# Designing an antibody Fv against a TonB C-terminal domain-containing protein

Target, a TonB C-terminal domain-containing protein from Chondromyces crocatus: MTGDVPKIDQKLAKLTDKIATCIADHGGLSAKSATLKLQFLVRTTGRAESVEIASKKSISDEAAQCVRTLLKGRSVGTPSDDPTGVTLTITLKPR

Starting Fv, numbered sequentially along each chain: VH: QVQLQHSGGGLEQPGGSLRISCAASGFTLSNYAMSWVRQAPGKGLQWVSTIYSIKGSIHYADSVRGRFTVSRDTSKNMVYLQMNSLRVEDTALYYCVKMSDSFEFWGQGTLVTVSS VL: DIQMTQSPATLSVSPGETVTLSCRASQSDDVDVAWYRHKAGQAPMILVSGNFERASGAPARFSGSGYGTEFTLTITSLQSEDFAVYYCLQDDDTPYTFGQGTKVEVK

Modelled complex:
């Protein structure tokens, strides 16, 4: 089995408002939806490492970088394997 | 520029009620979580409540749940703290806080004094 | 609820010194811990967010780190405005909880 971070959904749910703040601080959304894909590693510390923006659509560079910075070093949970690779896809919609 | 302007503090008796207010400028209030944090005389900082932007859910510290109510008026860009059934231990300087990753921008605070 | 315990309670130091403040979380779960400076008569100021990123506007002399339940704030070359009370905060789960504070005062 590939590695897993069992608590990751729980931990990421707590970032929802913070991600929305990144968007609000950097121009907001004018499109009906936007997509941001990030990739990172999780080691035994349970914190996201090597966070990179893999792709984005309908989101400013500044907003995407804000979200990357939120994840950098963020507690995401203990992985099942060291290291575990994570691909995170975020879909954003205007309120 | 972001500003948070407090109003409505003052003196009340135990069992009384008071509403304090925070006027936001330089940002659209409904796009951000907002928090109340207080500091009693000679004590440290204590979180009171947060109203979240996405769902509008509201969380309270146990010491105030059922007595305090957070609300916001987005048309006036205001956040409010309605304090009922006041106790002496509610005496504190109350800060309104604009949230981002953390408690990033704090107002100057307003003093609430509860005494007989 | 997560309790945050700061040490030392008071630190007497001279300007220009490097100091390290400590904060311990009561639970073994990974938590995010932010740091604040609170000068008398002013609102608290965030220094370091829960992922150890220095906050916008915070001086470069501040840095945070942590593993498990142990978290530190380091102030290099302490300045006159740094004589204040410092708080750690776990802002991961409600109720959000501050440590009791560390007072940094001039020797």
């Amino acid at each position: 089995m590939t590695g897993d971070v069992p608590k990751i959904d729980q931990k990421l749910a707590k970032l929802t408002d913070k991600i929305a703040t990144c968007i609000a601080d950097h121009g907001g959304l004018s499109a009906k939806s936007a997509t941001l894909k990030l990739q990172f590693l999780v080691r035994t510390t349970g914190r996201a490492e090597s966070v990179e923006i893999a792709s984005k659509k309908s989101i400013s560079d500044e907003a995407a970088q804000c979200v990357r910075t939120l994840l950098k070093g963020r507690s995401v949970g203990t992985p099942s394997d060291d290291p575990t690779g994570v691909t995170l896809t975020i879909t954003l919609k205007p309120r | 520029q972001v500003q948070l302007q407090h109003s409505g503090g003052g003196l009340e008796q135990p069992g009384g009620s008071l509403r304090i207010s925070c006027a936001a400028s330089g940002f659209t209030l409904s796009n951000y979580a907002m928090s109340w944090v207080r500091q009693a005389p000679g004590k440290g900082l204590q979180w009171v409540s947060t109203i979240y932007s996405i769902k509008g859910s509201i969380h309270y510290a146990d010491s105030v749940r059922g007595r305090f109510t957070v609300s916001r008026d987005t048309s006036k860009n205001m956040v409010y703290l309605q304090m009922n059934s006041l106790r002496v231990e509610d005496t504190a300087l109350y800060y309104c806080v604009k949230m981002s990753d953390s408690f990033e921008f704090w107002g100057q605070g307003t003093l609430v004094t509860v005494s007989s | 609820d997560i309790q945050m315990t700061q040490s030392p309670a008071t630190l007497s130091v001279s300007p220009g010194e490097t100091v390290t403040l400590s904060c311990r979380a009561s639970q073994s779960d990974d938590v995010d811990v932010a740091w604040y400076r609170h000068k008398a008569g002013q609102a608290p100021m965030i220094l370091v967010s829960g992922n150890f990123e220095r906050a916008s506007g915070a001086p470069a002399r501040f840095s945070g780190s942590g593993y498990g339940t142990e978290f530190t704030l380091t102030i290099t070359s302490l300045q006159s405005e740094d004589f204040a009370v410092y708080y750690c905060l776990q802002d991961d789960d409600t109720p959000y909880t501050f440590g009791q504070g560390t007072k940094v005062e001039v020797k």

Every structure, and every gain, loss or tie described here, is a computed estimate rather than a measurement.

## CDR-H3 and the light-chain loops

What does heavy-chain D101E do in round 1?

Prediction: It comes out behind the starting design. Asp101, in CDR-H3, forms salt bridges with target Lys18 and Arg74 and rests against Leu70. Glutamate keeps only a backbone hydrogen bond to Lys18. The charge is unchanged, so the longer side chain probably misplaces the carboxylate.

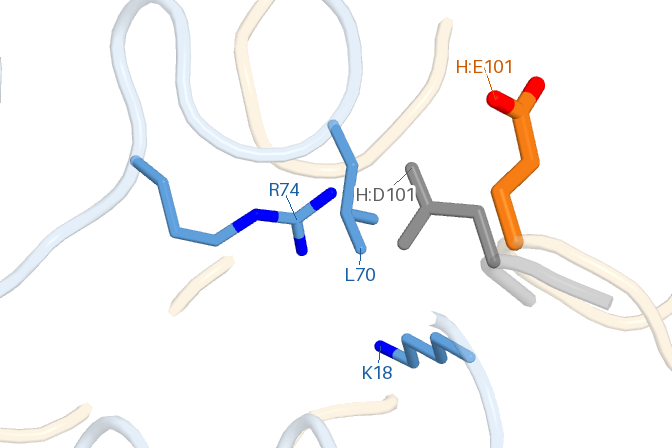
Heavy-chain D101E near target Lys18, Leu70 and Arg74, with the old side chain gray, the new one orange and target residues blue. The close-ups each come from a single predicted structure, whose polar contacts are dashed; the text counts only contacts that most of the models share.

How does light-chain D92L fare in round 2?

Prediction: The predicted loss is large. Asp92, in CDR-L3, pairs with target Lys11, and with leucine the complex has no reliable placement. A hydrocarbon side chain cannot balance lysine's charge, which may explain the cost.

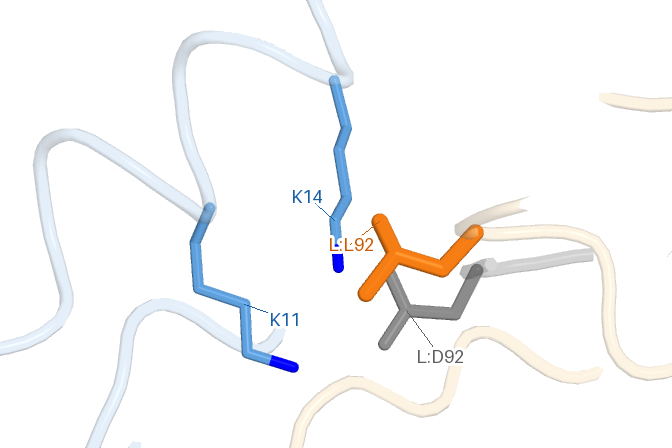
Light-chain D92L overlaid on the earlier pose, near target Lys11 and Lys14.

What happens with light-chain V31F in round 3?

Prediction: The variant is expected to be a weaker binder. This CDR-L1 position keeps its backbone hydrogen bond to target Arg47, but nearby light-chain Asp29 loses its salt bridge to target Lys7. The bulky ring may disturb the loop's shape.

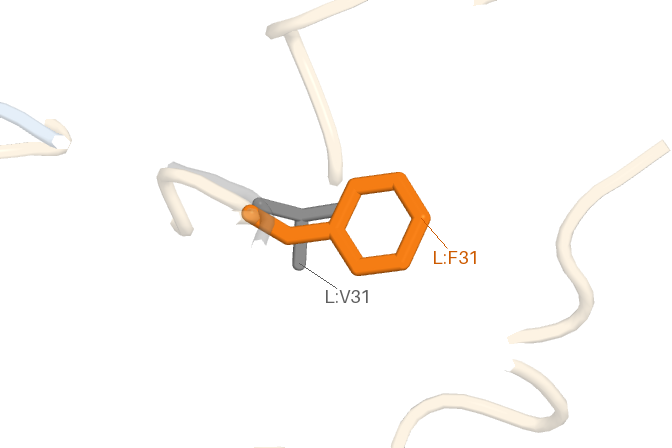
Light-chain V31F, with no target residue close enough to draw.

Round 4 combines heavy-chain D101E + light-chain E53D. What follows?

Prediction: The pair comes out far behind, with no dependable pose. Glu53, in CDR-L2, forms a salt bridge with target Lys72 and touches Thr69, and a shorter aspartate may not reach. D101E is already unfavorable alone, and E53D is not tested separately.

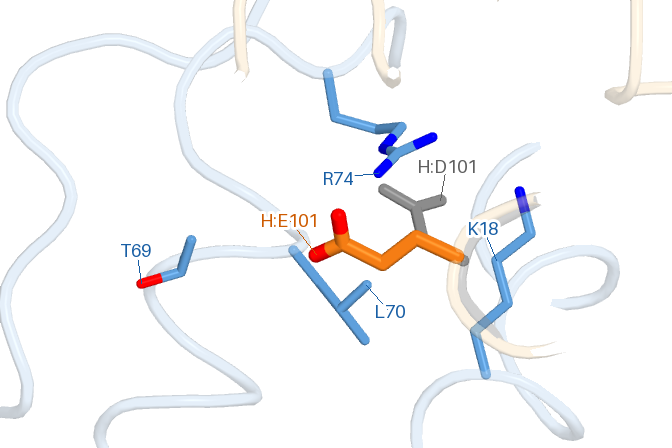
Heavy-chain D101E overlaid on the earlier pose, near target Lys18, Thr69, Leu70 and Arg74.

## Around the target's Arg47 and Arg74 loops

What is the effect of light-chain D30T in round 5?

Prediction: It is predicted to bind more tightly and becomes the best design so far. Asp30, in CDR-L1, offers only a backbone hydrogen bond to target Lys11. Threonine keeps that, hydrogen-bonds to Arg47 and nestles against Arg47 and Ser75. Light-chain Asp32 and Asp92 also gain hydrogen bonds to target Ser75. A small neutral residue seems to suit this spot better than an acid with no salt-bridge partner.

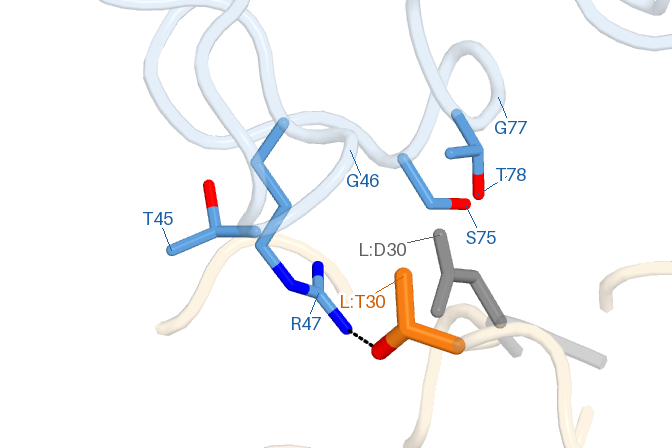
Light-chain D30T near target Thr45, Gly46, Arg47 and Ser75.

How does round 6 go, with light-chain G50N + D91G?

Prediction: A large predicted loss results, and the binding pose becomes uncertain. Gly50, in CDR-L2, makes a backbone hydrogen bond to target Arg47, while Asp91, in CDR-L3, only grazes target Lys18. Asparagine may crowd its site, or glycine may loosen CDR-L3, but this round cannot separate the two.

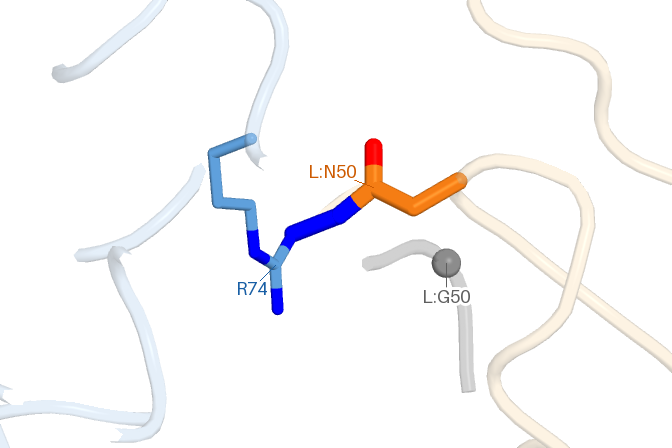
Light-chain G50N near target Arg74.

What comes of heavy-chain S30E + light-chain N51D in round 7?

Prediction: This design is expected to be a much weaker binder. Light-chain Asn51 hydrogen-bonds to the backbone of target Thr69, Leu70 and Lys72, whereas aspartate merely touches Gly73. Asparagine's amide can donate hydrogen bonds to backbone carbonyls, which a carboxylate cannot. In CDR-H1, Glu30 loses serine's backbone bond to target Arg95, and heavy-chain Ile54 loosens its hold on target Thr16 and Asp17. Either swap could contribute.

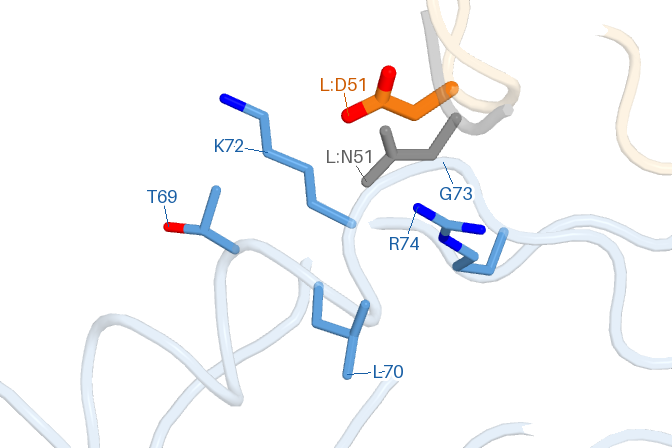
Light-chain N51D near target Thr69, Leu70, Lys72, Gly73 and Arg74.

What does light-chain F52Q do in round 8?

Prediction: It falls far behind in the prediction. Phe52, in CDR-L2, lies against target Arg47, and glutamine yields no trustworthy pose. Arginine's long side chain offers a surface for nonpolar packing, which a polar amide probably serves poorly.

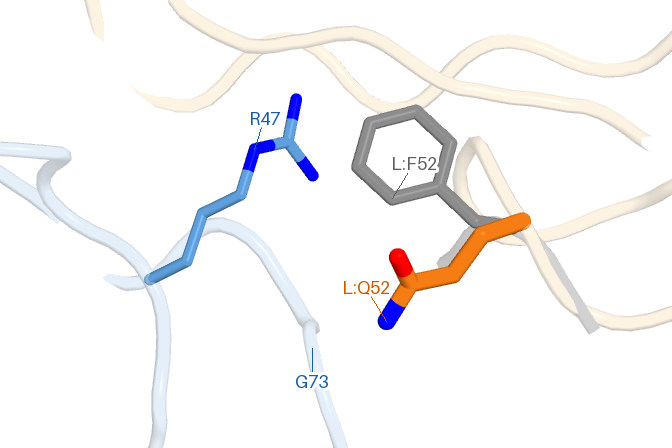
Light-chain F52Q overlaid on the earlier pose, near target Arg47 and Gly73.

And light-chain F52L, in round 9?

Prediction: Predicted binding is about the same, so Phe52 stays. Leucine takes over the ring's contact with target Arg47, while heavy-chain Ser30 loses its backbone bond to target Arg95. Position 52 appears to need hydrophobic character but not an aromatic ring.

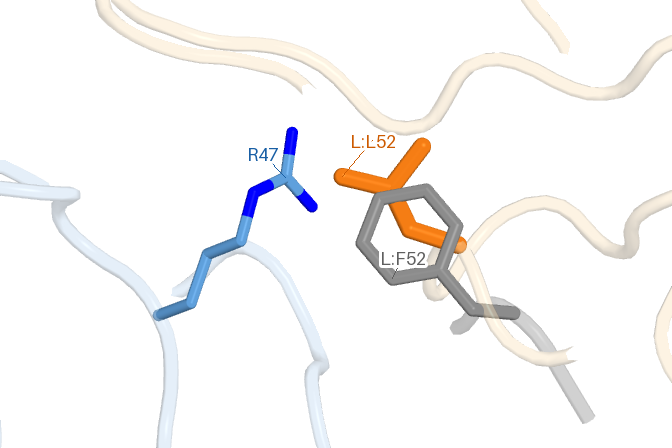
Light-chain F52L near target Arg47.

How does light-chain G50D fare in round 10?

Prediction: It is predicted to bind far more weakly. The pose in which Gly50 bonds to target Arg47 gives way to an uncertain one, although an acid might seem suited to this basic surface. Together with round 6, this suggests little room for a side chain here.

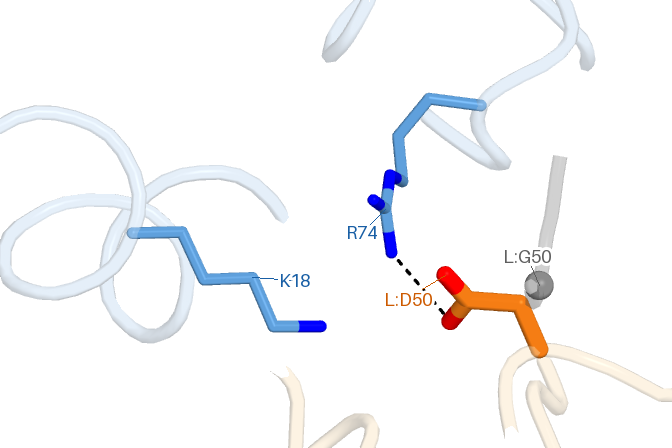
Light-chain G50D near target Lys18 and Arg74.

## The heavy chain and the target's Asp17 helix

What happens with heavy-chain S53G in round 11?

Prediction: The swap brings a large predicted loss. Ser53, in CDR-H2, hydrogen-bonds to target Asp17 through both side chain and backbone, and its backbone also reaches Arg95. Glycine leaves the complex without a settled pose, perhaps because it removes a polar side chain and makes the loop more flexible.

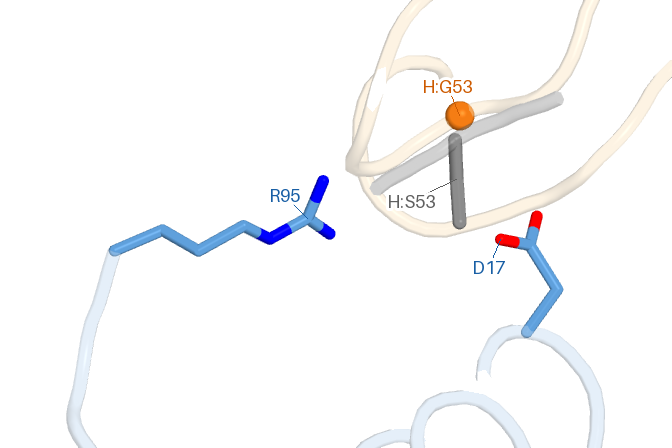
Heavy-chain S53G overlaid on the earlier pose, near target Asp17 and Arg95.

Where does round 12 land, with heavy-chain N31P + S53N?

Prediction: It comes out roughly level and is not kept. Asn31, in CDR-H1, only brushes target Thr21, Ala24 and Arg95, while proline sits against Ala24. Asn53 retains the backbone bond to target Asp17 but not serine's other bonds. Both swaps may be tolerated, or their effects may cancel.

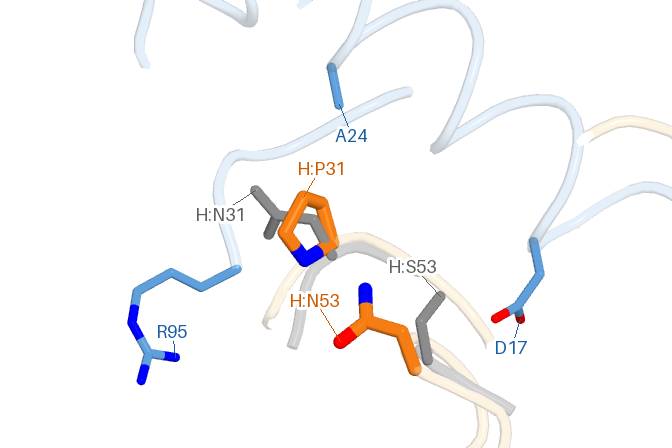
Heavy-chain N31P + S53N near target Asp17, Ala24 and Arg95.

What about heavy-chain S53K in round 13?

Prediction: A much weaker binder is expected. Lysine could in principle pair with target Asp17, yet no convincing pose replaces the one with serine's hydrogen bonds. It may be too long to fit against the helix, or be repelled by target Lys18 and Arg95.

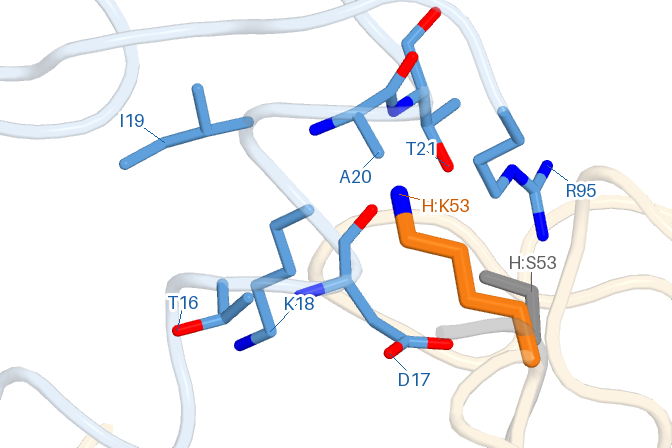
Heavy-chain S53K overlaid on the earlier pose, near target Asp17, Lys18, Thr21 and Arg95.

What do heavy-chain F103R + light-chain F52L do in round 14?

Prediction: The pair comes out ahead, and both swaps enter the best design so far. Leu52 again replaces the ring against target Arg47, and neither phenylalanine nor arginine at CDR-H3 position 103 steadily contacts the target. Heavy-chain Asp101 trades its backbone bond to target Lys18 for packing, light-chain Glu53 settles against target Lys72, and light-chain Asp92 gains a backbone bond to target Lys14. Since F52L alone is neutral, F103R seems to help in this combination, by an indirect route the contacts do not explain.

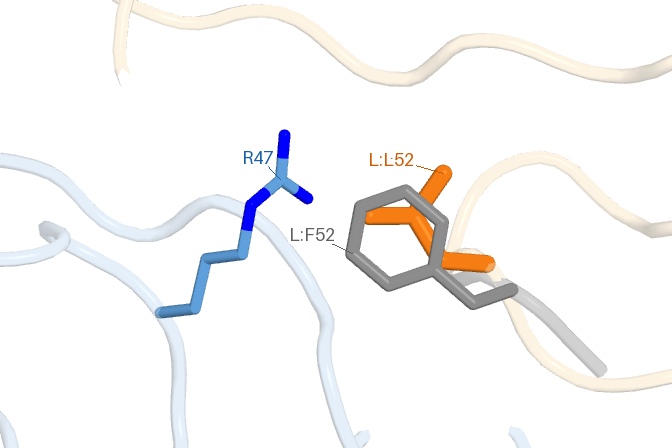
Light-chain F52L near target Arg47.

How does heavy-chain S53N do by itself in round 15?

Prediction: There is essentially no predicted change, and serine stays. Asparagine keeps the backbone bond to target Asp17 and exchanges serine's side-chain bond there for packing. It also hydrogen-bonds to Thr21 and, through its backbone, to Arg95. Compact, neutral polar residues seem to fit here, even with different partners.

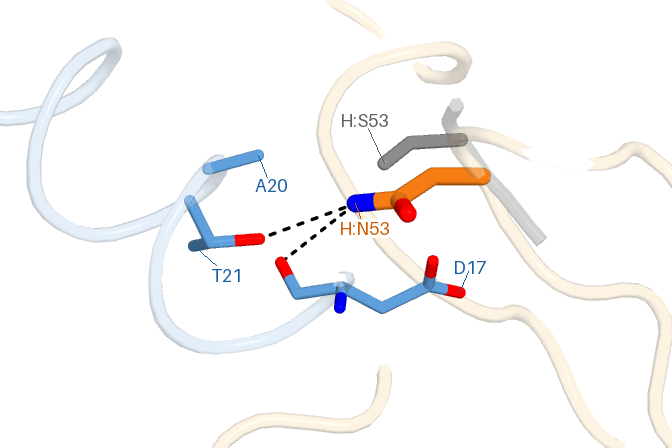
Heavy-chain S53N near target Asp17, Ala20 and Thr21.

## CDR-L1 beside the target's Ser75

What is the effect of light-chain T30S in round 16?

Prediction: The two designs are about even in the prediction, and threonine remains. Serine preserves the backbone bond to target Lys11 but drops the hydrogen bond to Arg47, and light-chain Asp92 loses its bond to target Ser75. Those bonds look dispensable, so the gain in round 5 may owe more to replacing the acid with a small neutral residue.

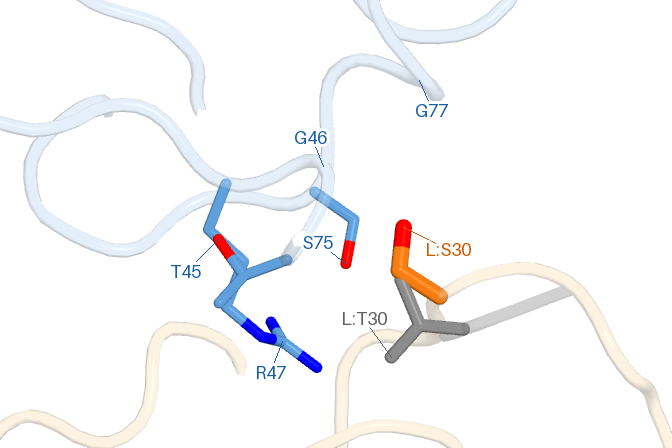
Light-chain T30S near target Thr45, Gly46, Arg47 and Ser75.

What follows from light-chain D32N in round 17?

Prediction: It is predicted to bind much more weakly. Asp32 forms salt bridges with target Arg47 and Arg74. Asparagine still touches Arg74 and bonds to the Ser75 backbone, but loses the charge pairing, and light-chain Leu52 slips off target Arg47. A new salt bridge from light-chain Asp91 to target Lys18 does not compensate. Since the two side chains are similar in shape, the negative charge is probably what matters.

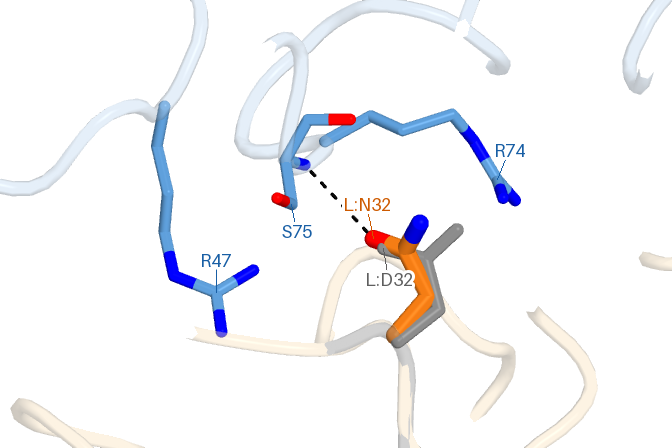
Light-chain D32N near target Arg47, Arg74 and Ser75.

How does light-chain V31I fare in round 18?

Prediction: The swap gives a predicted gain and is kept. Isoleucine makes the same backbone bond to target Arg47 as valine. Its neighbor, light-chain Thr30, gives up a hydrogen bond to target Arg47, packs against Arg47 and Ser75, and bonds to the Thr45 backbone. A slightly larger branched side chain may position the loop better, where phenylalanine seems too bulky.

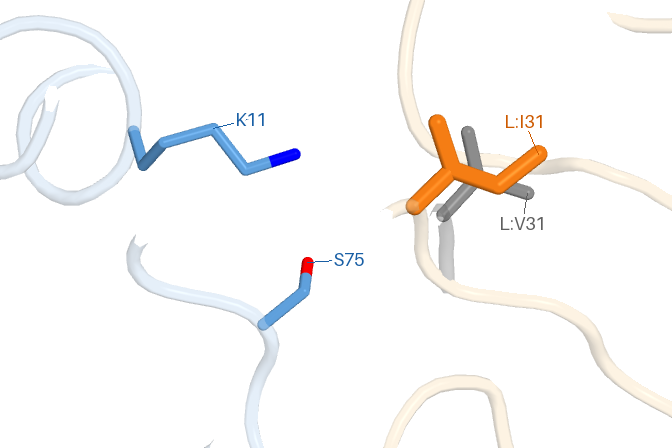
Light-chain V31I near target Lys11 and Ser75.

## What this target wants

The best design overall carries light-chain D30T + V31I + F52L and heavy-chain F103R. It has a confidently modelled interface and is predicted to bind much more tightly than the starting Fv.

Its sequence: VH: QVQLQHSGGGLEQPGGSLRISCAASGFTLSNYAMSWVRQAPGKGLQWVSTIYSIKGSIHYADSVRGRFTVSRDTSKNMVYLQMNSLRVEDTALYYCVKMSDSREFWGQGTLVTVSS VL: DIQMTQSPATLSVSPGETVTLSCRASQSDTIDVAWYRHKAGQAPMILVSGNLERASGAPARFSGSGYGTEFTLTITSLQSEDFAVYYCLQDDDTPYTFGQGTKVEVK

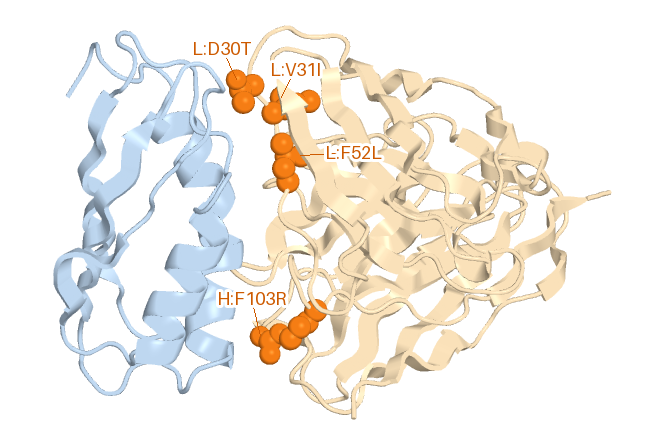
The whole final complex, with the target pale blue, the binder pale orange and side chains that differ from the start as orange spheres.

The predictions favor precisely placed aspartates against the target's basic residues: light-chain Asp32 at Arg47 and Arg74, heavy-chain Asp101 at Lys18 and Arg74, and light-chain Asp92 at Lys11 and Lys14. Around these, they favor a light chain with a small hydroxyl residue at 30, isoleucine at 31, glycine at 50 and a hydrophobic residue at 52. Light-chain Asn51 and Glu53 appear worth keeping, though each is changed only in a pair. On the heavy chain, serine or asparagine suits position 53 opposite target Asp17, and arginine at 103 seems to help indirectly.

The predictions disfavor neutralizing light-chain Asp32 or Asp92, lengthening heavy-chain Asp101, and placing glycine or lysine at heavy-chain 53. On the light chain, they also count against phenylalanine at 31, glutamine at 52, and aspartate at 30 or 50, despite the target's positively charged surface.